Reading an antibody interface on acetate kinase

The binder, an antibody Fv, covers a patch of acetate kinase from Lactobacillaceae where a helix lies beside a set of strands. The patch mixes hydrophobic side chains with charged and polar ones.

Target sequence: MSKVLIVNAGSSLLKFKLFDMPKEDVLADGEIERLNMPGSIVKVKYGDGQVYKTVEDNIDYERSAAIMLNGLKDLEAV

Starting design: VH: EVQLVQSGAEVKKPGSSVKVSCKASGYTFTNFRIHWVRQAPGQGLEWIGYIILYSGNTKYAQKFQGRVTLTSDKSTSTAYMELSSLRSEDTAVYYCARLRQVFSHETVWGQGTTVTVSS VL: DIQMTQSPSSLSASVGDRVTITCRASEHIENFLSWYQQKPGKVPKLLIYNAKKLQEGVPSRFSGSGSGTDFTLTISSLQPEDVATYYCQHYYDLAPTFGQGTRLEIK

The two are predicted to dock like this:
């Protein structure tokens, strides 16, 4: 069994999904919107329909990666 | 909604062990993490470690490595902290708690368990 | 483990004063920092999370600032009920350690 993290980074958006392989179950599905803008939005779906959402100003790519990686550790996902 | 209820006060001799329980209710997460924190009289909060209630996975603070054992019983939703080789400086209130995490909205503290170590 | 160092260890201030408490992390922790208030004989209560976000039900005179390694808790106008010990705590990794605490008293 392995876990695969897919990250798709755009100009103002970072999206990620964590899969439990080989079954391809989605363990977490998240996005961080409005990068480098006031009111950047973090949204993550995980578990049995739990949703995490917060707003933080001016999330850059380095910060967004830290949120993703440390947040996934909190879910015991990595 | 989430509640953490701890076992009662303990008085122990130096060199012995203590085991404190923490019963959780009202949670829905499969990776429900319970932290243990202590506070000696007149002193600050000191993180001891955590356990994931369902999986039994643990992490310990470096200071407590080798003396503390965290266990869980998911059938009773109860976490346990055992501290061995007790010394007088282990006299403290021991809390179980839900602490702030990156993907979390809740904090909850147990009522505390006073452990007194005296000759 | 990441060390959290608070300053000052204690302070006295008058009602209405602006109070500032600082917390320094031994390594960069982004904004994964919370502030707790603990009144005598009570369990700690969350005040601020993600360095700057006010927890629901917390009076607006409390605010947080900082990122990286240096963080500040501010009480804009001290009230008698704010007598407590204040703790910072990080959650940057899986070992969420506390600062040593700052005891706040009224003169």
């Amino acid at each position: 069994m392995s876990k695969v993290l897919i990250v798709n980074a755009g100009s103002s958006l970072l999206k990620f999904k964590l899969f439990d392989m080989p079954k391809e179950d989605v363990l977490a599905d998240g996005e961080i919107e409005r990068l480098n803008m006031p009111g950047s939005i973090v949204k993550v779906k995980y578990g049995d329909g739990q949703v995490y959402k917060t707003v933080e100003d001016n999330i850059d790519y380095e910060r967004s990666a830290a949120i993703m990686l440390n947040g996934l550790k909190d879910l015991e996902a990595v | 909604e989430v509640q953490l209820v701890q076992s009662g006060a303990e008085v122990k001799k130096p060199g012995s062990s203590v085991k404190v329980s923490c019963k959780a209710s009202g949670y829905t997460f499969t990776n429900f993490r319970i932290h243990w924190v202590r506070q000696a009289p007149g002193q600050g909060l000191e993180w001891i470690g955590y356990i994931i209630l369902y999986s039994g996975n643990t992490k310990y603070a470096q200071k407590f490595q080798g003396r503390v054992t965290l266990t869980s019983d998911k059938s009773t939703s109860t976490a346990y902290m055992e501290l061995s080789s007790l010394r007088s400086e282990d006299t403290a209130v021991y809390y179980c708690a839900r602490l702030r995490q990156v993907f979390s909205h809740e904090t909850v503290w147990g009522q505390g368990t006073t452990v007194t170590v005296s000759s | 483990d990441i060390q959290m160092t608070q300053s000052p260890s204690s302070l006295s201030a008058s009602v209405g004063d602006r109070v500032t408490i600082t917390c320094r992390a031994s390594e960069h922790i982004e904004n994964f920092l919370s502030w707790y208030q603990q009144k005598p004989g009570k369990v700690p209560k969350l005040l601020i999370y993600n360095a700057k976000k006010l927890q629901e039900g917390v009076p607006s005179r409390f605010s947080g600032s900082g990122s990286g390694t240096d963080f500040t808790l501010t009480i804009s106008s001290l009230q008698p009920e704010d007598v407590a010990t204040y703790y910072c705590q990080h959650y940057y990794d899986l070992a969420p350690t506390f600062g040593q605490g700052t005891r706040l008293e009224i003169k």

Numbering runs sequentially along each chain. All structures and binding shifts here come from computation, with no measurement to confirm them.

At the start, the heavy-chain CDR-H3 loop lies across Y52 on a target strand and N70, G71 and D74 on the target helix. The light chain meets the same helix from R63 to K73. Each mutant is made from, and compared with, the best design so far, called the working design.

What does heavy-chain I52L/Y54D/R100P/H105K do?

Result: It is predicted to improve binding and becomes the working design. In CDR-H2, L52 now packs on target E76, while position 54 still makes no steady contact. In CDR-H3, positions 100 and 105 lose their contacts with target Y52. Elsewhere, heavy-chain R33 gains a salt bridge to target E76, heavy-chain F103 packs on target Y46, and light-chain N50 hydrogen-bonds to target Y52. No single change can claim the credit.

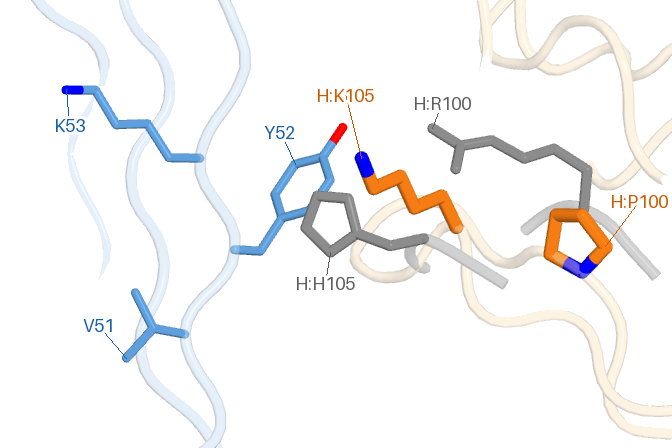
Heavy-chain H105K and R100P near target V51, Y52 and K53, with old side chains gray, new ones orange and target residues blue. Here and below, any dashes link polar atoms that lie close in one sampled model; the discussion ignores those that don't recur across predictions.

How does heavy-chain N31S, in CDR-H1, compare?

Result: Predicted binding is about the same, and the working design stays. The asparagine only grazes target L75, and the shorter serine makes no steady contact, so there is probably little to lose.

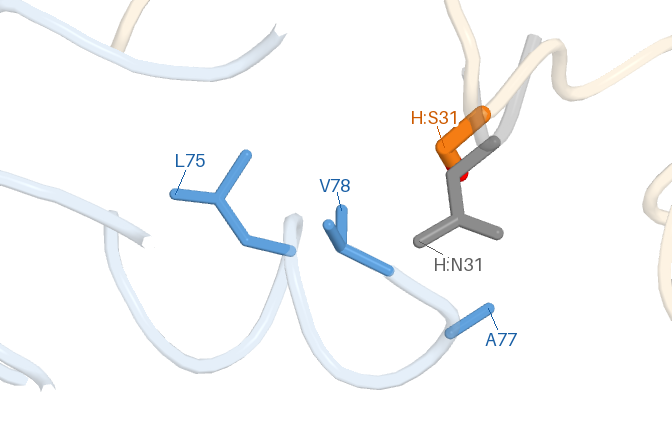
Heavy-chain N31S beside target L75, A77 and V78.

What about heavy-chain S104N, in CDR-H3?

Result: This mutant is a better predicted binder and is carried forward. Both serine and asparagine merely brush target Y46 and Y52, but neighboring heavy-chain K105 gains a hydrogen bond to that Y52. The benefit may be indirect, through the way the loop sits.

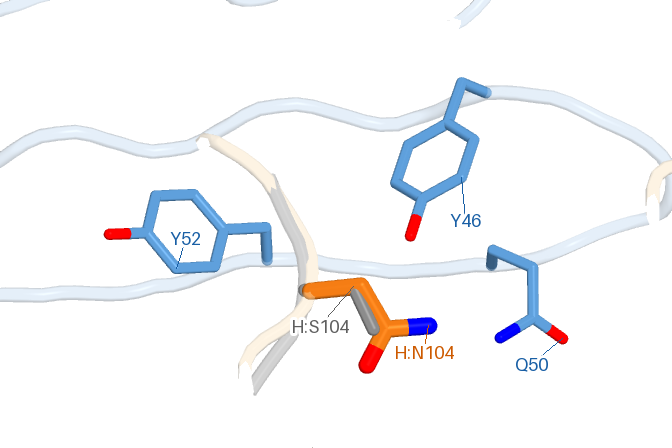
Heavy-chain S104N with target Y46, Q50 and Y52.

What follows from light-chain A95P, in CDR-L3?

Result: A predicted loss, so alanine stays. Neither residue makes steady contact with the target. Light-chain D93 gains a salt bridge to target K73, but heavy-chain R33 and Y50 lose their bonds to target E76, and heavy-chain K105 its bond to target Y52. Proline restricts the backbone, which may disturb neighboring loops.

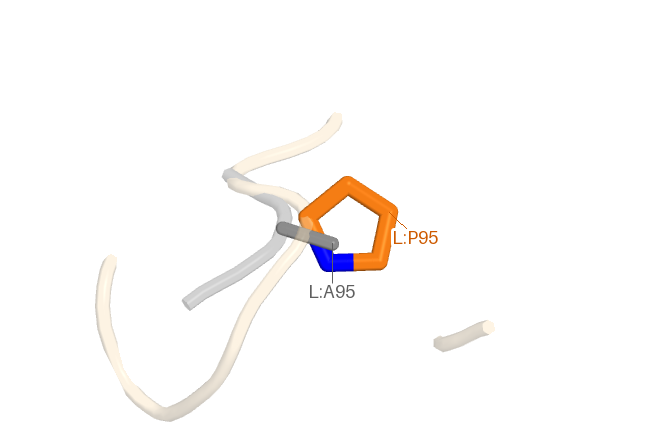
Light-chain A95P, with no target residue close enough to be drawn.

How does heavy-chain R33P, in CDR-H1, fare?

Result: It is predicted to bind far worse and is dropped. Arginine hydrogen-bonds to the backbone of target D74 and forms a salt bridge with target E76. Proline can do neither and packs on target A77 as the binder shifts position. The long, positive side chain appears well suited to this acidic end of the helix.

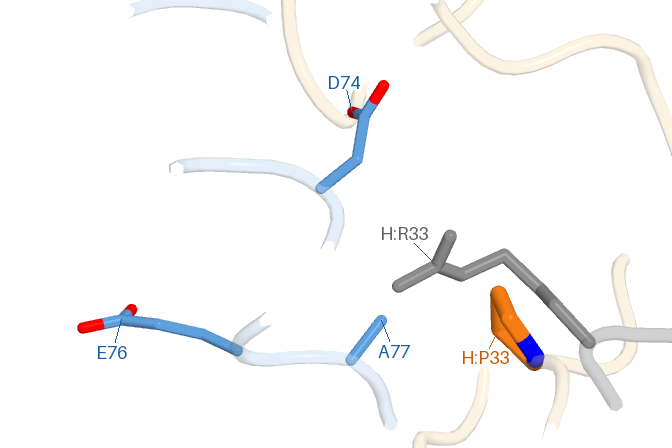
Heavy-chain R33P near target D74, E76 and A77.

What happens with heavy-chain Q101R, in CDR-H3?

Result: The change is predicted to diminish binding, so glutamine stays. Arginine keeps the packing on target D74 and adds a salt bridge to target E76, but hydrogen bonds from heavy-chain Y50 to that E76 and from heavy-chain K105 to target Y52 disappear. A new salt bridge need not pay off overall.

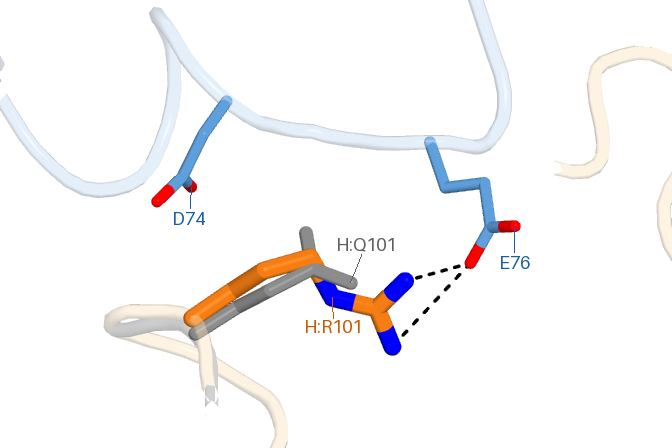
Heavy-chain Q101R with target D74 and E76.

And heavy-chain V102F, one position along?

Result: A large predicted loss, and the mutant is set aside. Valine packs on target N70 and G71 while its backbone hydrogen-bonds to target Y52 and D74. With phenylalanine, no reliable binding arrangement emerges. A likely reason is that the ring is too bulky for a spot so close to the helix.

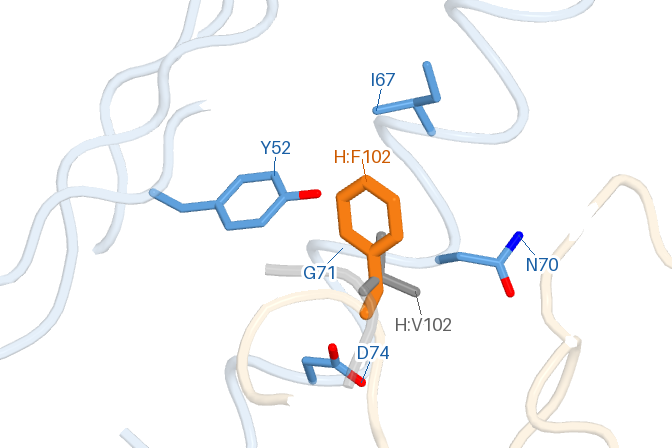
Heavy-chain V102F among target Y52, I67, N70, G71 and D74.

What comes of heavy-chain T30I/N57L/K105L together with light-chain N31S?

Result: The combination is predicted to impair binding sharply and is not kept. Heavy-chain I30 packs on target G47 and D48, heavy-chain L57 skims target A77, and heavy-chain L105 packs on target Y52 in place of a hydrogen bond. Light-chain position 31 loses its hydrogen bond to target R63, and the salt bridge from light-chain E30 to that arginine also goes, as do the heavy-chain bonds to target E76. The added packing apparently fails to offset the polar losses, though no one change can be blamed.

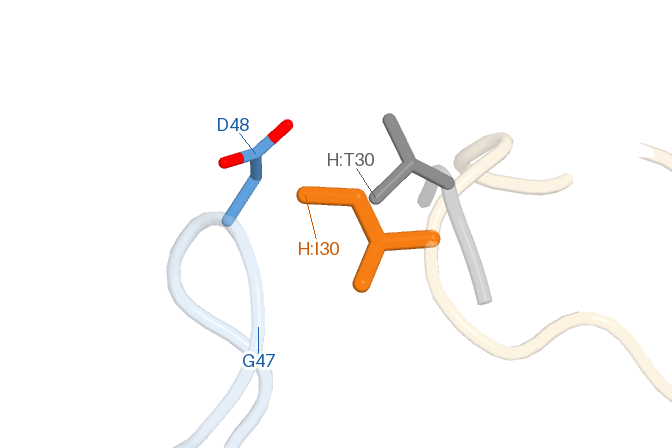
Heavy-chain T30I beside target G47 and D48.

What does light-chain N31Y do in CDR-L1?

Result: It gives a poorer predicted binder, so asparagine stays. Tyrosine packs on target R63 where asparagine makes a hydrogen bond, and light-chain E30 again loses its salt bridge. Although CDR-H3 gains packing on target I67 and L75, this arginine seems better served by polar partners.

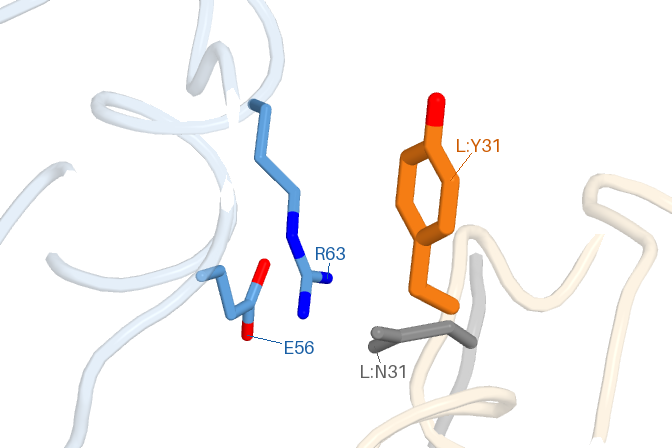
Light-chain N31Y near target E56 and R63.

How does light-chain Y92D, in CDR-L3, turn out?

Result: It is predicted to bind much worse and is discarded. Tyrosine packs on target N70, whereas the aspartate mutant has no dependable placement on the target. A short, charged side chain presumably cannot replace the ring's broad surface.

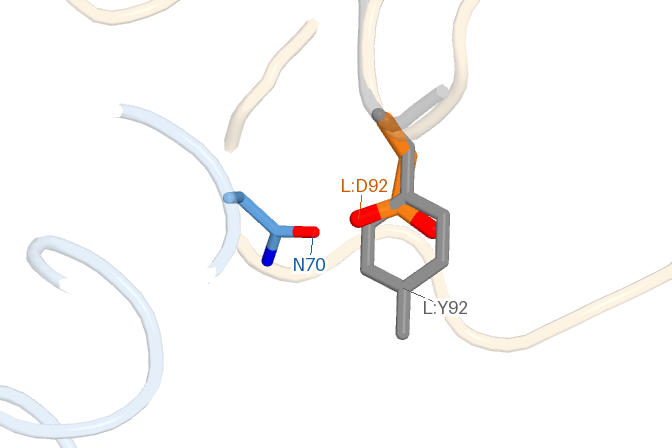
Light-chain Y92D next to target N70.

What is the effect of heavy-chain F103E, in CDR-H3?

Result: Predicted binding is greatly diminished, and phenylalanine stays. Its ring packs on target V44, Y46, Y52, G71 and L72, between strands and helix, and its backbone hydrogen-bonds to target Y46. The glutamate mutant yields no trustworthy complex, plausibly because burying a charge in this hydrophobic pocket is costly.

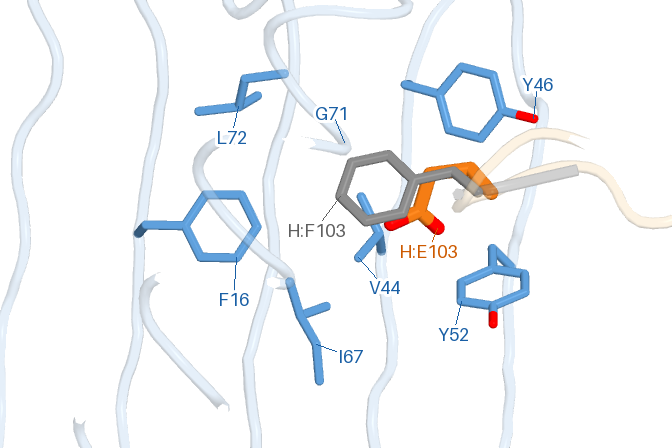
Heavy-chain F103E, laid onto the earlier design's pose, among target F16, V44, Y46, Y52, I67, G71 and L72.

What about heavy-chain L52I with light-chain N31Y/Y92G/L94Y?

Result: This is a far poorer predicted binder and is not adopted. In the working design, heavy-chain L52 packs on target E76, while light-chain N31 bonds to target R63, light-chain Y92 packs on target N70 and light-chain L94 grazes the helix end. The mutant cannot be placed with confidence. N31Y is already unfavorable alone, and glycine removes the ring at 92, but their shares cannot be separated.

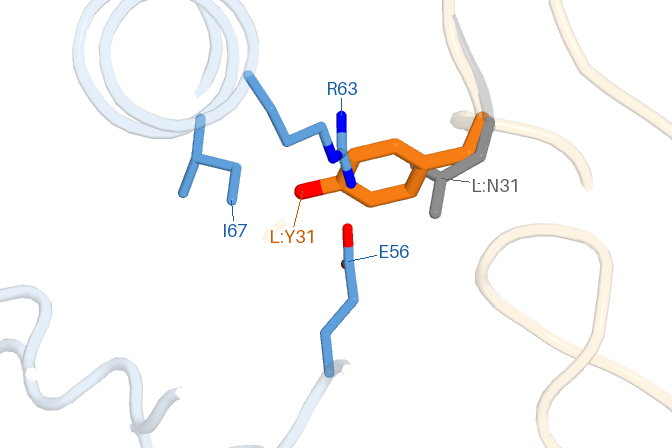
Light-chain N31Y, laid onto the earlier design's pose, near target E56, R63 and I67.

How does light-chain N50M, in CDR-L2, compare?

Result: It is predicted to impair binding severely, so asparagine stays. That residue only lightly contacts target Y52 in the working design, yet methionine leaves the complex without a reliable arrangement. So faint a contact does not explain a loss this large.

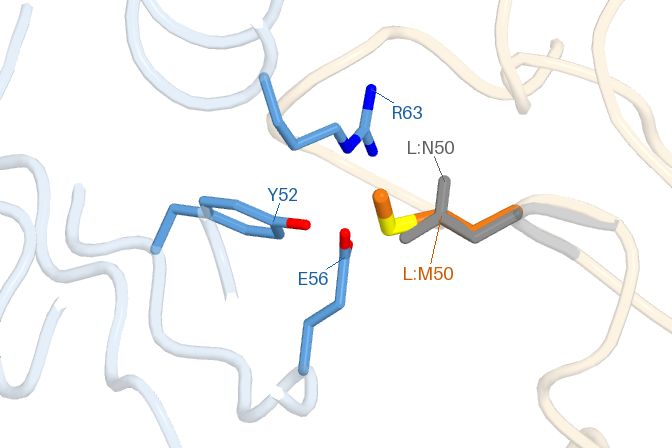
Light-chain N50M, laid onto the earlier design's pose, with target Y52, E56 and R63.

What happens with light-chain F32L, in CDR-L1?

Result: A steep predicted loss, and the change is dropped. Phenylalanine packs on target I67 and N70, but leucine reaches only N70. Heavy-chain V102 and K105 also lose their hydrogen bonds to target Y52. Being hydrophobic is apparently not enough here, and the ring may help seat CDR-H3 as well.

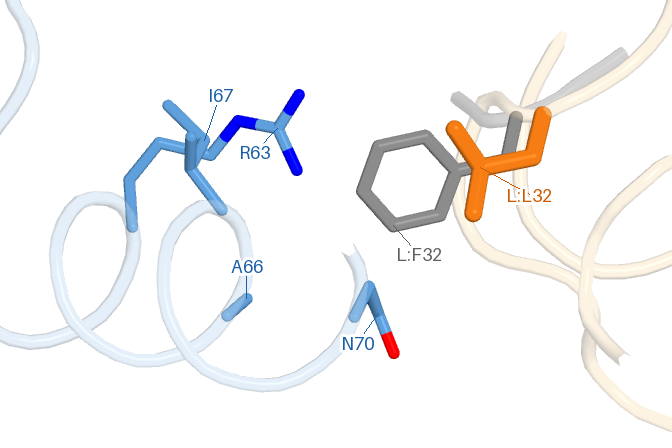
Light-chain F32L with target R63, A66, I67 and N70.

How does heavy-chain F29R/T30P/R33L fare alongside light-chain N50T?

Result: The mutant is predicted to bind far worse and is left behind. Heavy-chain P30 packs on target G47 and D48, but the other three new residues make no steady contact. Lost are heavy-chain F29's packing on target Q50 and heavy-chain R33's bonds to target D74 and E76. This fits the R33P outcome, although the other changes may contribute.

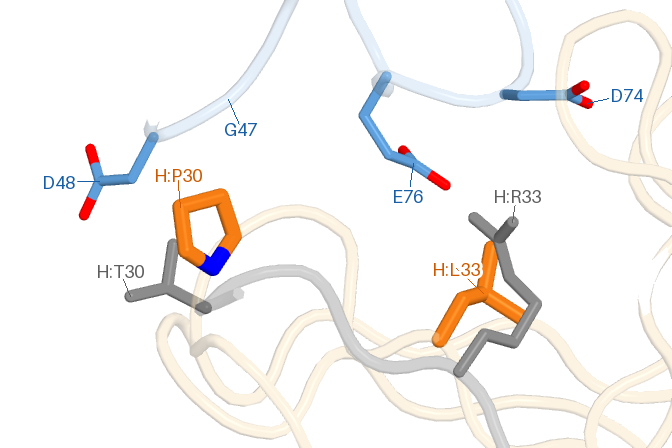
Heavy-chain T30P and R33L near target G47, D48, D74 and E76.

What does heavy-chain K105H do in CDR-H3?

Result: It is predicted to boost binding and becomes the working design. Histidine, the starting residue here, packs on target Y52 in place of lysine's hydrogen bond, and ring-against-ring contact may suit this tyrosine. The predicted gain comes even though heavy-chain R33 and Y50 lose their bonds to target E76, so those bonds look dispensable.

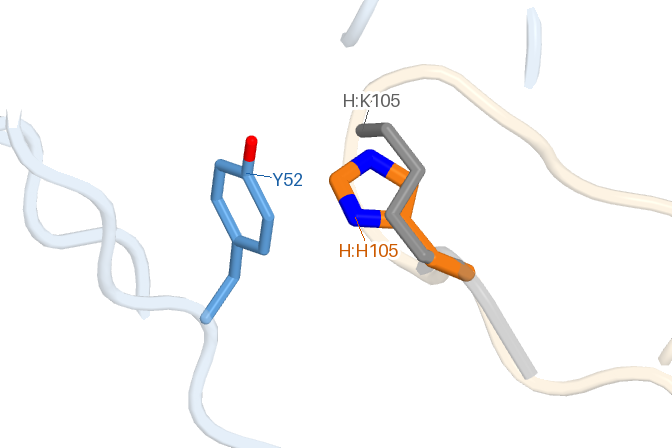
Heavy-chain K105H beside target Y52.

The overall best design carries heavy-chain I52L/Y54D/R100P/S104N and the original light chain. It is predicted to bind far better than the start, with a confidently modelled interface.

Final design: VH: EVQLVQSGAEVKKPGSSVKVSCKASGYTFTNFRIHWVRQAPGQGLEWIGYILLDSGNTKYAQKFQGRVTLTSDKSTSTAYMELSSLRSEDTAVYYCARLPQVFNHETVWGQGTTVTVSS VL: DIQMTQSPSSLSASVGDRVTITCRASEHIENFLSWYQQKPGKVPKLLIYNAKKLQEGVPSRFSGSGSGTDFTLTISSLQPEDVATYYCQHYYDLAPTFGQGTRLEIK

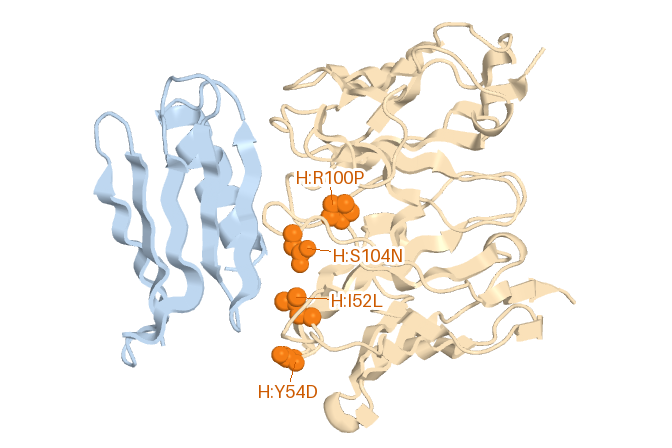
The whole final complex, with the target pale blue, the binder pale orange and side chains that differ from the start as orange spheres.

The predictions favor a binder centered on CDR-H3, with phenylalanine at heavy-chain 103 in the hydrophobic pocket and a compact valine at 102 against the helix. Around them, the heavy chain does best with glutamine at 101 on target D74, asparagine at 104, histidine at 105 on target Y52, and arginine at 33 reaching the backbone of target D74. On the light chain, they favor aromatic rings at 32 and 92 against target N70, polar E30 and N31 facing target R63, and asparagine at 50 beside target Y52. They argue against charge in the pocket, bulk at heavy-chain 102, proline at heavy-chain 33 or light-chain 95, and trading the polar contacts at target R63 for packing.